Designing a nanobody against a small zinc finger protein

A tryptophan on a helix is the landmark of this site on the small CPxCG-related zinc finger protein from Bacillota. Around it lie hydrophobic and acidic side chains, with strands and loops alongside. None of the binders here has been made or assayed, so every structure and binding effect is a prediction.

Target sequence: MTDSTVKNASMIAEDTLIEMKCTACGHIDNVPDWIIGEFAEEYRMSGKHGEVEIECPVCNGPRRRIK

Starting nanobody (VHH): QVQLVESGGGLVQAGDSLRLSCAASGRTSSNYDYAWFRQAPGKEREFVAAIYWSDGNTYYADSVRGRFTISKDNAKNTVNLRMNSLKSEDTAIYYCAAIFAKRVLKNFEPSYFAYWGQGTQVTVSS

Folding the sequences together gives this model.
Amino acid sequence: MTDSTVKNASMIAEDTLIEMKCTACGHIDNVPDWIIGEFAEEYRMSGKHGEVEIECPVCNGPRRRIK
Amino acid sequence: QVQLVESGGGLVQAGDSLRLSCAASGRTSSNYDYAWFRQAPGKEREFVAAIYWSDGNTYYADSVRGRFTISKDNAKNTVNLRMNSLKSEDTAIYYCAAIFAKRVLKNFEPSYFAYWGQGTQVTVSS
Repeated sequence: MTDSTVKNASMIAEDTLIEMKCTACGHIDNVPDWIIGEFAEEYRMSGKHGEVEIECPVCNGPRRRIK
Repeated sequence: QVQLVESGGGLVQAGDSLRLSCAASGRTSSNYDYAWFRQAPGKEREFVAAIYWSDGNTYYADSVRGRFTISKDNAKNTVNLRMNSLKSEDTAIYYCAAIFAKRVLKNFEPSYFAYWGQGTQVTVSS
């Protein structure tokens, strides 16, 4: 069990955070990898190709994974 | 995928009630859990309330607990926010948001949410 001062215990125990950047406004934040995985599955099921894009909570533009 | 459209915002006086509605559309709208966020000018989006679609469990930010009620209507595929005892501090754009219904969250960070509505303005005059 890791340090109890972390705000989101599920992210410590199970989640890997993936840094993402909005290509429109430059906002950077962290998204659990399982969420990116669910987007990728939706892309696969719908026949959509390319990098996963998630709506930016600051400007509504697309966030993409930072490599 | 799911598309979200909010409605019901407006100008009200302190102490009034208001009901917001979020219409969720798409083939798999039941595969998501839903939340309301709000954003006042110059501030970051903040969590207001969430509802887990499958079991109807709810969670509220401390600032709205006891005043706001989130609910769902399975037949209409809507998520609703009834806001009672409104204060000037509740003035904001209110956003409906959806996250994949795969896990119980410890917190409701805006960065986790997959889909967002366009927002509806609520203005509370004193």

Residues are numbered sequentially along each chain, without an antibody numbering scheme. The starting binder meets the target mainly through its CDR3 loop, helped by Tyr32 in CDR1 and framework residues Gln1, Arg45 and Trp116. Substitutions always refer to the binder. Each design is built on and compared with the current lead, initially the starting nanobody.

1. Would A101N be a step backward for this binder? Prediction: no, a step forward. Binder Ala101 has no consistent contact with the target, whereas Asn101 rests against target Trp34. The longer side chain probably helps by reaching the broad indole ring. A101N is carried forward in the current lead.

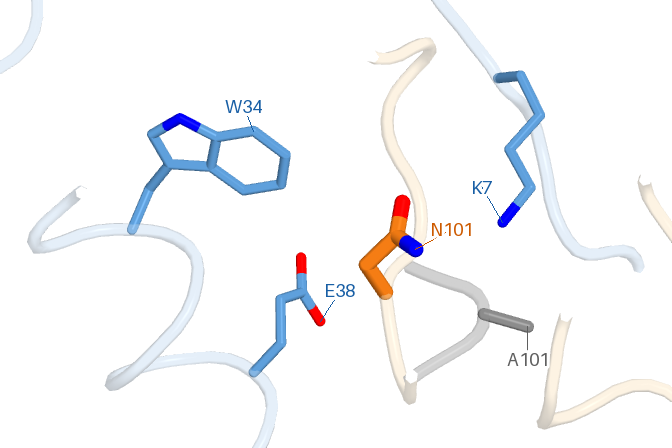
A101N near target Lys7, Trp34 and Glu38, with the old side chain gray, the new one orange and target residues blue. The close-ups each come from a single predicted structure, whose polar contacts are dashed; the description keeps to bonds found in a majority of the models.

2. Is the F100E+R103Y+L105V variant the better binder? Prediction: no, far worse. In the current lead, binder Phe100 lies against target Glu38, Phe39 and Glu42, while binder Arg103 and Leu105 touch target Trp34. The variant has no reliable modelled pose. Putting a negative charge beside two glutamates is a plausible cause, but the three substitutions cannot be judged separately.

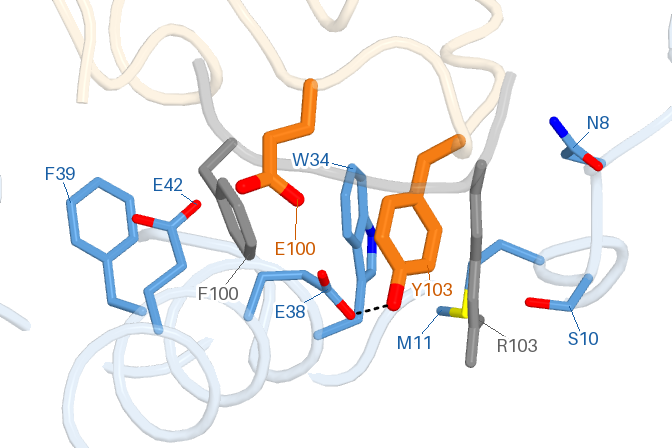
F100E and R103Y near target Trp34, Glu38, Phe39 and Glu42.

3. How does S111H compare with the current lead in affinity? Prediction: it falls short. Like the serine, binder His111 touches target Asp29, hydrogen-bonds to the backbone of target Asn30 and uses its own backbone to bond with target Arg63. These unchanged contacts do not explain the loss.

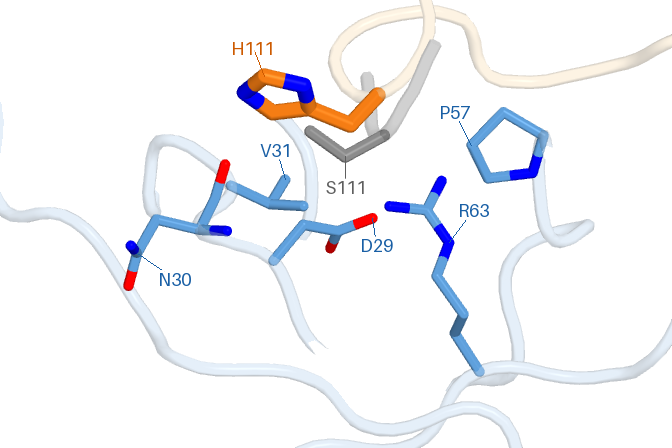
S111H near target Asp29, Asn30 and Arg63.

4. Does I99S push affinity up or down? Prediction: down, a long way. Binder Ile99 sits against target Ile35 and Phe39, a hydrophobic pair on the helix. With serine, no dependable pose emerges. A small polar side chain probably leaves this patch poorly covered, and may also give the CDR3 loop less support.

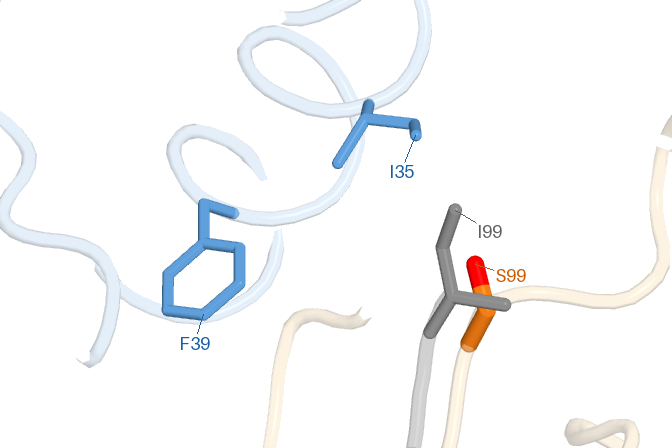
I99S near target Ile35 and Phe39.

5. Would K102I set the binder back? Prediction: yes, binding worsens sharply. Binder Lys102 lies along target Glu38, and the isoleucine variant cannot be placed on the target with confidence. A flexible, positive side chain seems better suited to this acidic neighbor than a branched hydrocarbon, although the lysine forms no salt bridge in the model.

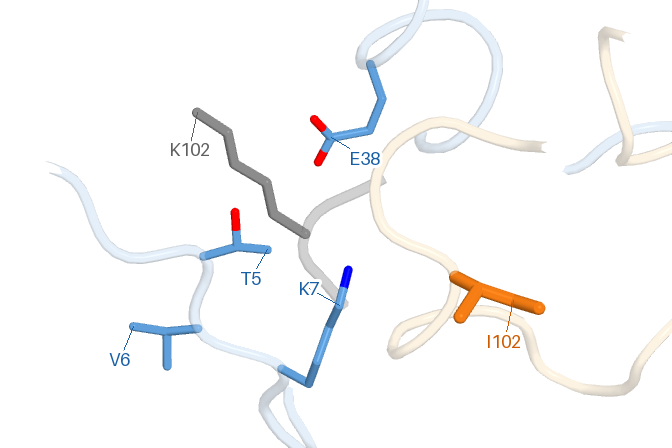
K102I near target Lys7 and Glu38, with the variant overlaid on the earlier pose.

6. Does R103Q+S111Y+F113Y make the better binder? Prediction: no, a worse one. Binder Gln103 keeps the arginine's contact with target Trp34. Binder Tyr111 still meets target Asp29 and Arg63, but touches target Asn30 without bonding to its backbone. Binder Tyr113 only grazes the target, lacking the bond that the Phe113 backbone makes to target Arg63. The lost hydrogen bonds may account for the decline, though no single substitution can be blamed.

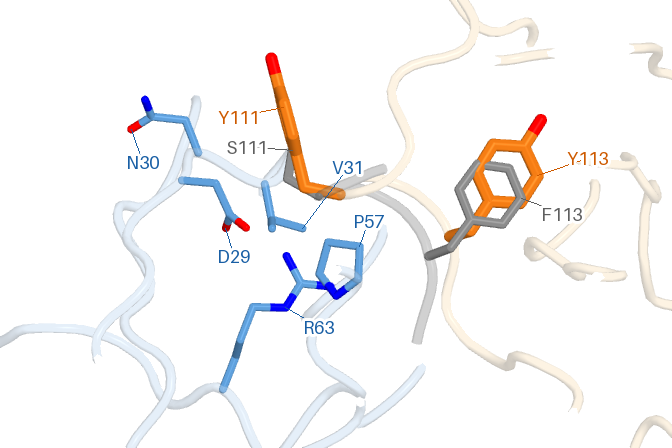
S111Y and F113Y near target Asp29, Asn30 and Arg63.

7. Where does S111R stand against the current lead in affinity? Prediction: it matches closely. Binder Arg111 preserves the serine's contacts with target Asp29, Asn30 and Arg63, and gains no salt bridge to the aspartate. Size alone therefore seems not to be the trouble with histidine; a flexible chain may fit more easily than a ring. The current lead keeps Ser111.

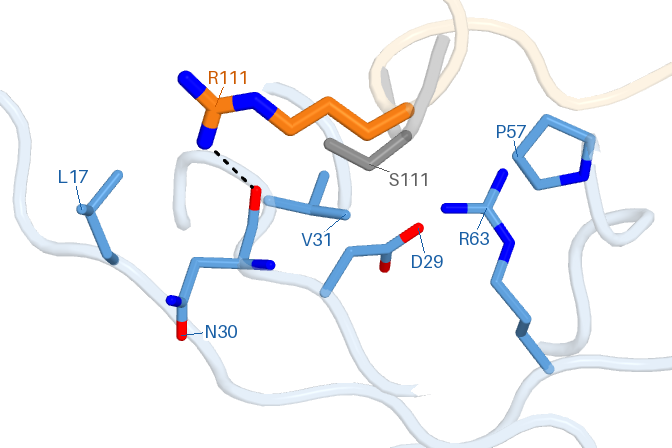
S111R near target Asp29, Asn30 and Arg63.

8. Which way does L105I+P110E move affinity? Prediction: down. Binder Leu105 rests on target Trp34, but Ile105 only brushes that ring and target Met11. Binder Glu110 keeps the proline's contact with target Pro57. The binder also shifts, and its Trp116 stops packing against target Glu55. Looser packing at both places may explain the loss, which could stem from either substitution.

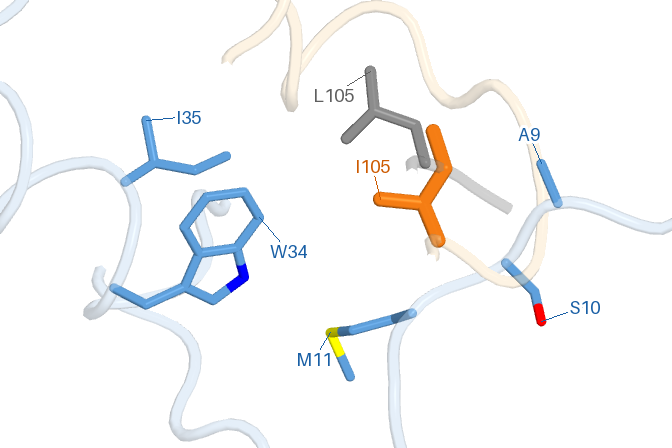
L105I near target Met11, Trp34 and Ile35.

9. Would N101Y+S111R be a step backward? Prediction: yes, a large one. The current lead has Asn101 against target Trp34 and Ser111 against target Asp29, Asn30 and Arg63, while the variant finds no convincing pose. Since S111R alone changes little, suspicion falls on N101Y. The space beside the tryptophan may accept asparagine yet be too tight for tyrosine.

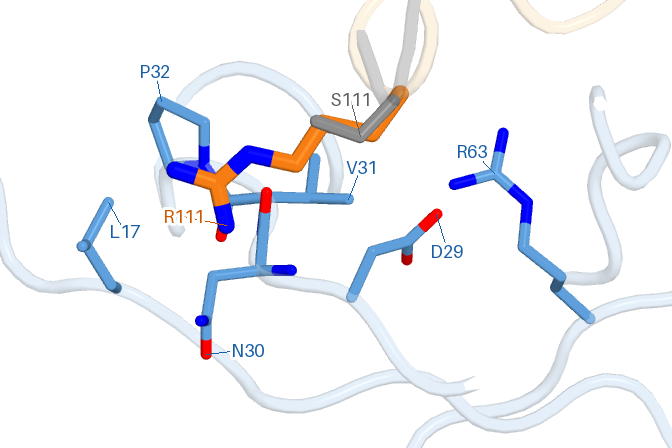
S111R near target Asp29, Asn30 and Arg63, with the variant overlaid on the earlier pose.

10. Is Y32M+K102R+V104R the stronger binder? Prediction: no, much weaker. In the current lead, binder Tyr32 hydrogen-bonds to target Glu42, binder Lys102 touches target Glu38, and binder Val104 touches target Asn8. The variant's placement is too uncertain to trace new contacts. Methionine lacks the tyrosine hydroxyl and the arginines add bulk, but which change matters is unresolved.

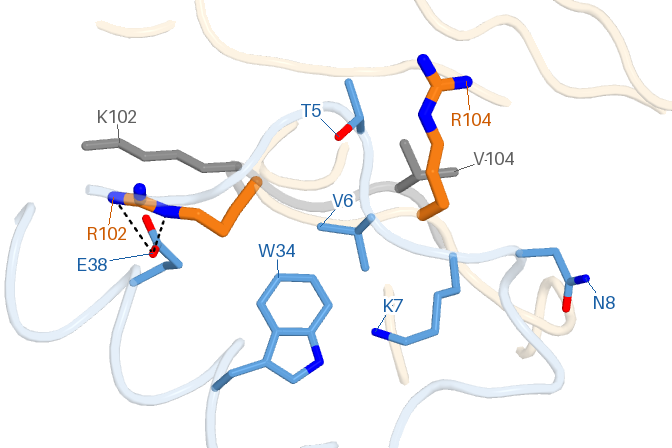
K102R and V104R near target Asn8, Trp34 and Glu38.

11. How does L105W+K106R+A114V measure up to the current lead in affinity? Prediction: it outperforms it. The pose shifts, and binder position 105 trades target Trp34 for target Ile12. Binder Arg106 just skims target Ala9, where the lysine lay against target Met11. Binder Val114 keeps the alanine's contact with target Ile54, but not its contact with target Phe39 or its backbone bond to target Glu55. Binder Gln1 also loses its bond to target Glu42. Larger hydrophobic side chains may fit better, though these contacts do not readily explain the gain. All three substitutions join the current lead.

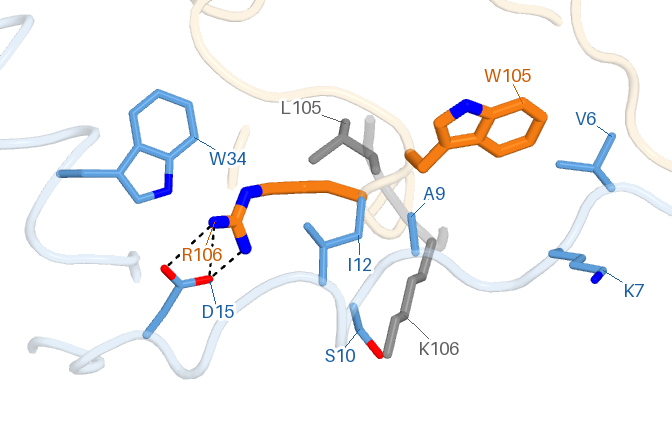
L105W and K106R near target Ala9, Ile12 and Trp34.

12. Does F100Y+K102Y raise or lower affinity? Prediction: it lowers it greatly. Binder Phe100 nestles among target Trp34, Ile35, Glu38, Phe39 and Glu42, with binder Lys102 against target Trp34 and Glu38. The variant yields no trustworthy pose. An added hydroxyl may crowd the phenylalanine's site, and losing the lysine may be costly, as K102I suggests; either could suffice.

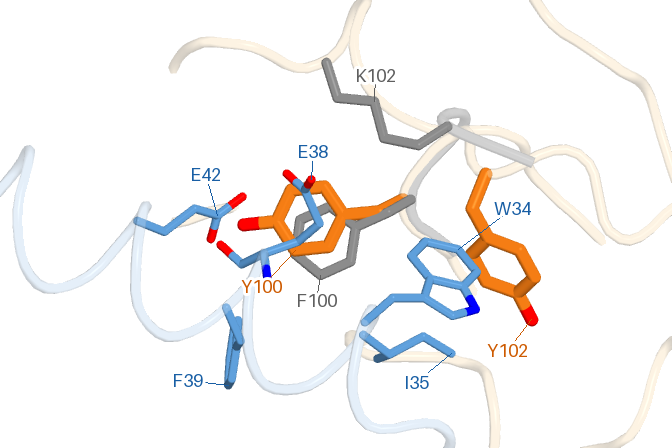
F100Y and K102Y near target Trp34, Glu38 and Phe39, with the variant overlaid on the earlier pose.

13. Would V114N cost the binder ground? Prediction: yes, binding worsens greatly. Binder Val114 touches target Ile54, while Asn114 instead meets target Phe39 and forms a backbone-to-backbone hydrogen bond with target Glu55. Binder Lys102 also loses touch with target Trp34. The added bond probably cannot repay the cost of placing a polar amide among hydrophobic side chains.

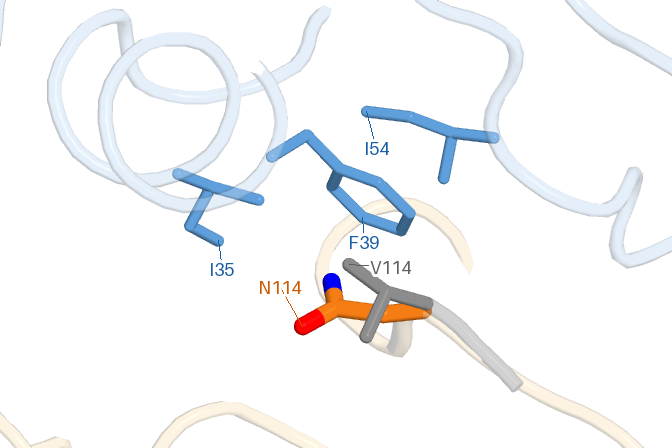
V114N near target Ile35, Phe39 and Ile54.

14. Is Y32R+S111Q the better binder? Prediction: no, comparable. Binder Arg32 replaces the tyrosine's hydrogen bond to target Glu42 with a salt bridge. Binder Gln111 keeps the contacts with target Asp29 and Arg63 but drops the bond to the backbone of target Asn30. A gain may offset a loss, or both changes may be minor. Neither is kept.

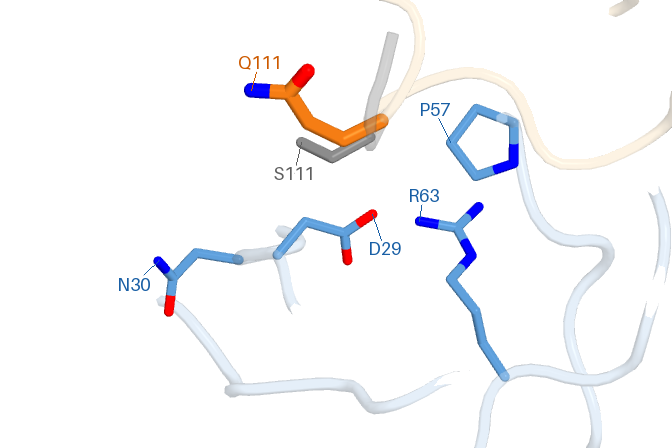
S111Q near target Asp29, Asn30 and Arg63.

15. How does the affinity of Y115K compare with that of the current lead? Prediction: it is about level. Binder Tyr115 touches target Phe39 and hydrogen-bonds to target Glu42. Lys115 still touches the phenylalanine but forms a salt bridge with target Glu55. Meanwhile, binder Thr28 bonds to target Glu42 and binder Gln1 reaches target Phe39. One set of polar contacts appears to stand in for another, and the current lead keeps Tyr115.

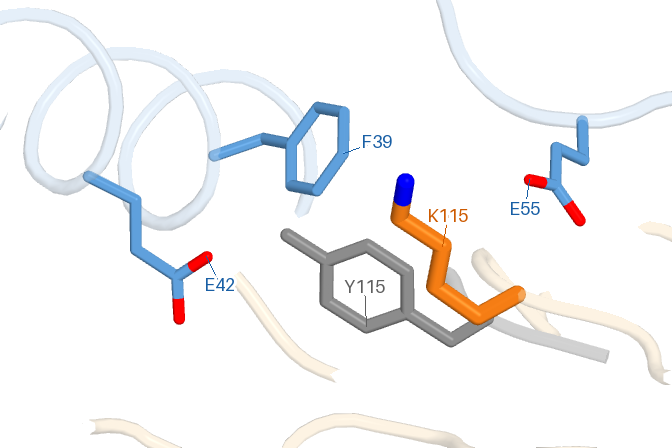
Y115K near target Phe39, Glu42 and Glu55.

16. Does Y32F+V114A+Y115H send affinity up or down? Prediction: down. Binder Phe32 and His115 both lack the hydrogen bonds that the tyrosines make to target Glu42, although His115 stays against target Phe39. Binder Ala114 meets target Phe39 instead of Ile54. The pose moves, and binder Lys102 leaves target Trp34. Depriving the glutamate of both partners is a plausible cause, but it cannot be separated from shrinking the valine.

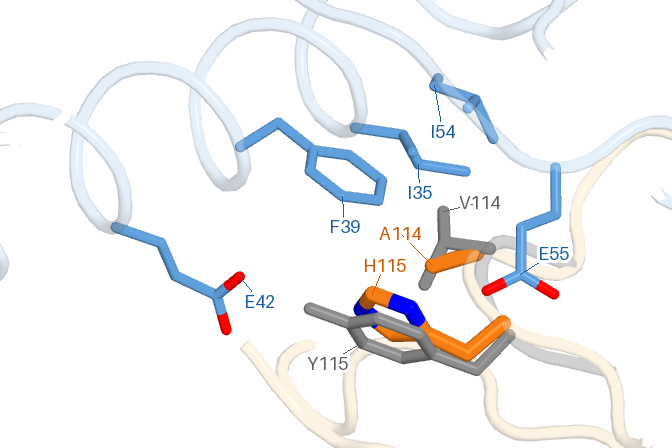
Y115H and V114A near target Phe39, Glu42 and Ile54.

17. Would R106K+P110R be a step backward? Prediction: no, a step forward. Binder position 106 remains at the fringe, grazing target Val6 instead of Ala9. Binder Arg110 lies against target Pro57, as the proline does. The contacts offer little explanation, though a positive charge may suit a site this rich in acidic residues. Both substitutions enter the current lead, restoring the original Lys106.

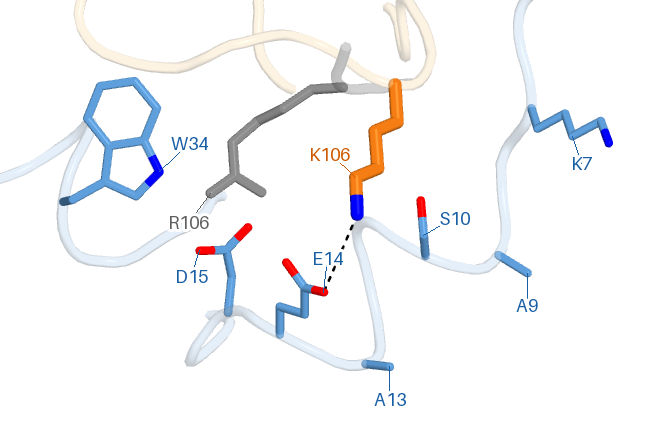
R106K near target Ala9, Asp15 and Trp34.

18. Does Y112D+V114Y give the stronger binder? Prediction: no, a far weaker one. Binder Tyr112 covers target Met11, Pro32 and Ile35, whereas Asp112 scarcely reaches the methionine. Binder Tyr114 adds target Val31 and Ile35 to the valine's partners, now target Phe39 and Ile54. However, binder Ser111 loses its hold on target Asp29, Asn30 and Arg63. Uncovering a hydrophobic patch, wedging in a larger ring, or both may displace this part of the loop.

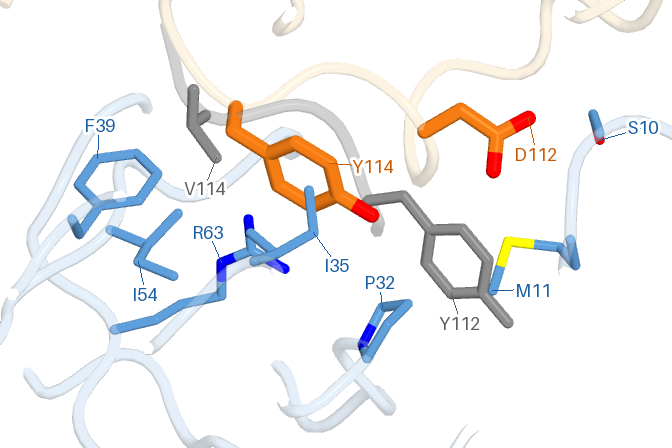
V114Y and Y112D near target Met11, Pro32, Ile35, Phe39 and Ile54.

The best overall is design 17, which carries A101N+L105W+P110R+A114V relative to the start. It is predicted to bind far better than the starting nanobody, and its interface is modelled with confidence.

Final sequence: QVQLVESGGGLVQAGDSLRLSCAASGRTSSNYDYAWFRQAPGKEREFVAAIYWSDGNTYYADSVRGRFTISKDNAKNTVNLRMNSLKSEDTAIYYCAAIFNKRVWKNFERSYFVYWGQGTQVTVSS

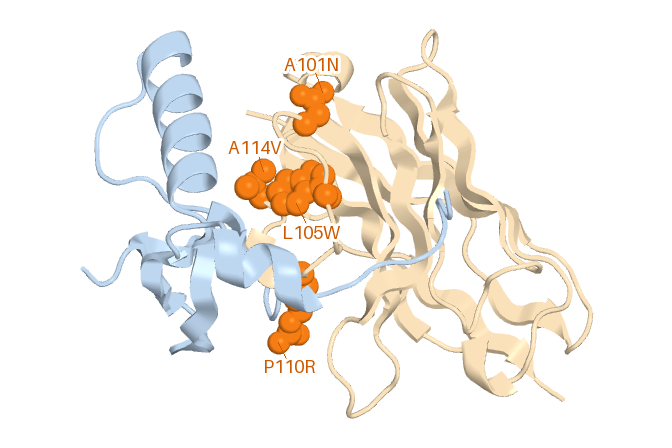
The final complex, with the target pale blue, the binder pale orange and side chains that differ from the start as orange spheres.

What does this target want from a binder? The predictions favor hydrophobic cover for its helix and the neighboring surface. In the final model, binder Phe100 and Trp105 meet target Trp34 and Ile35, binder Tyr112 covers target Met11, Pro32 and Ile35, and binder Val114 rests on target Phe39 and Ile54. They also favor keeping binder Ile99 and a modest side chain such as asparagine at 101.

Around this core, the predictions favor positive charges and hydrogen-bond donors. Binder Lys102 lies by target Glu38, binder Arg103 pairs with target Asp15, and binder Tyr32 and Tyr115 bond to target Glu42. Binder Arg110 and framework Arg45 and Trp116 lie against target Pro57, while the backbones of binder Ser111 and Phe113 bond to target Arg63. Arginine at binder position 111 or lysine at 115 is tolerated without a predicted gain.

The clearest things to avoid, each predicted to weaken binding on its own, are serine at binder position 99, isoleucine at 102, histidine at 111 and asparagine at 114. Combined substitutions also caution, less firmly, against acidic residues at 100 or 112, tyrosine at 101, and leaving target Glu42 without a hydrogen-bond partner.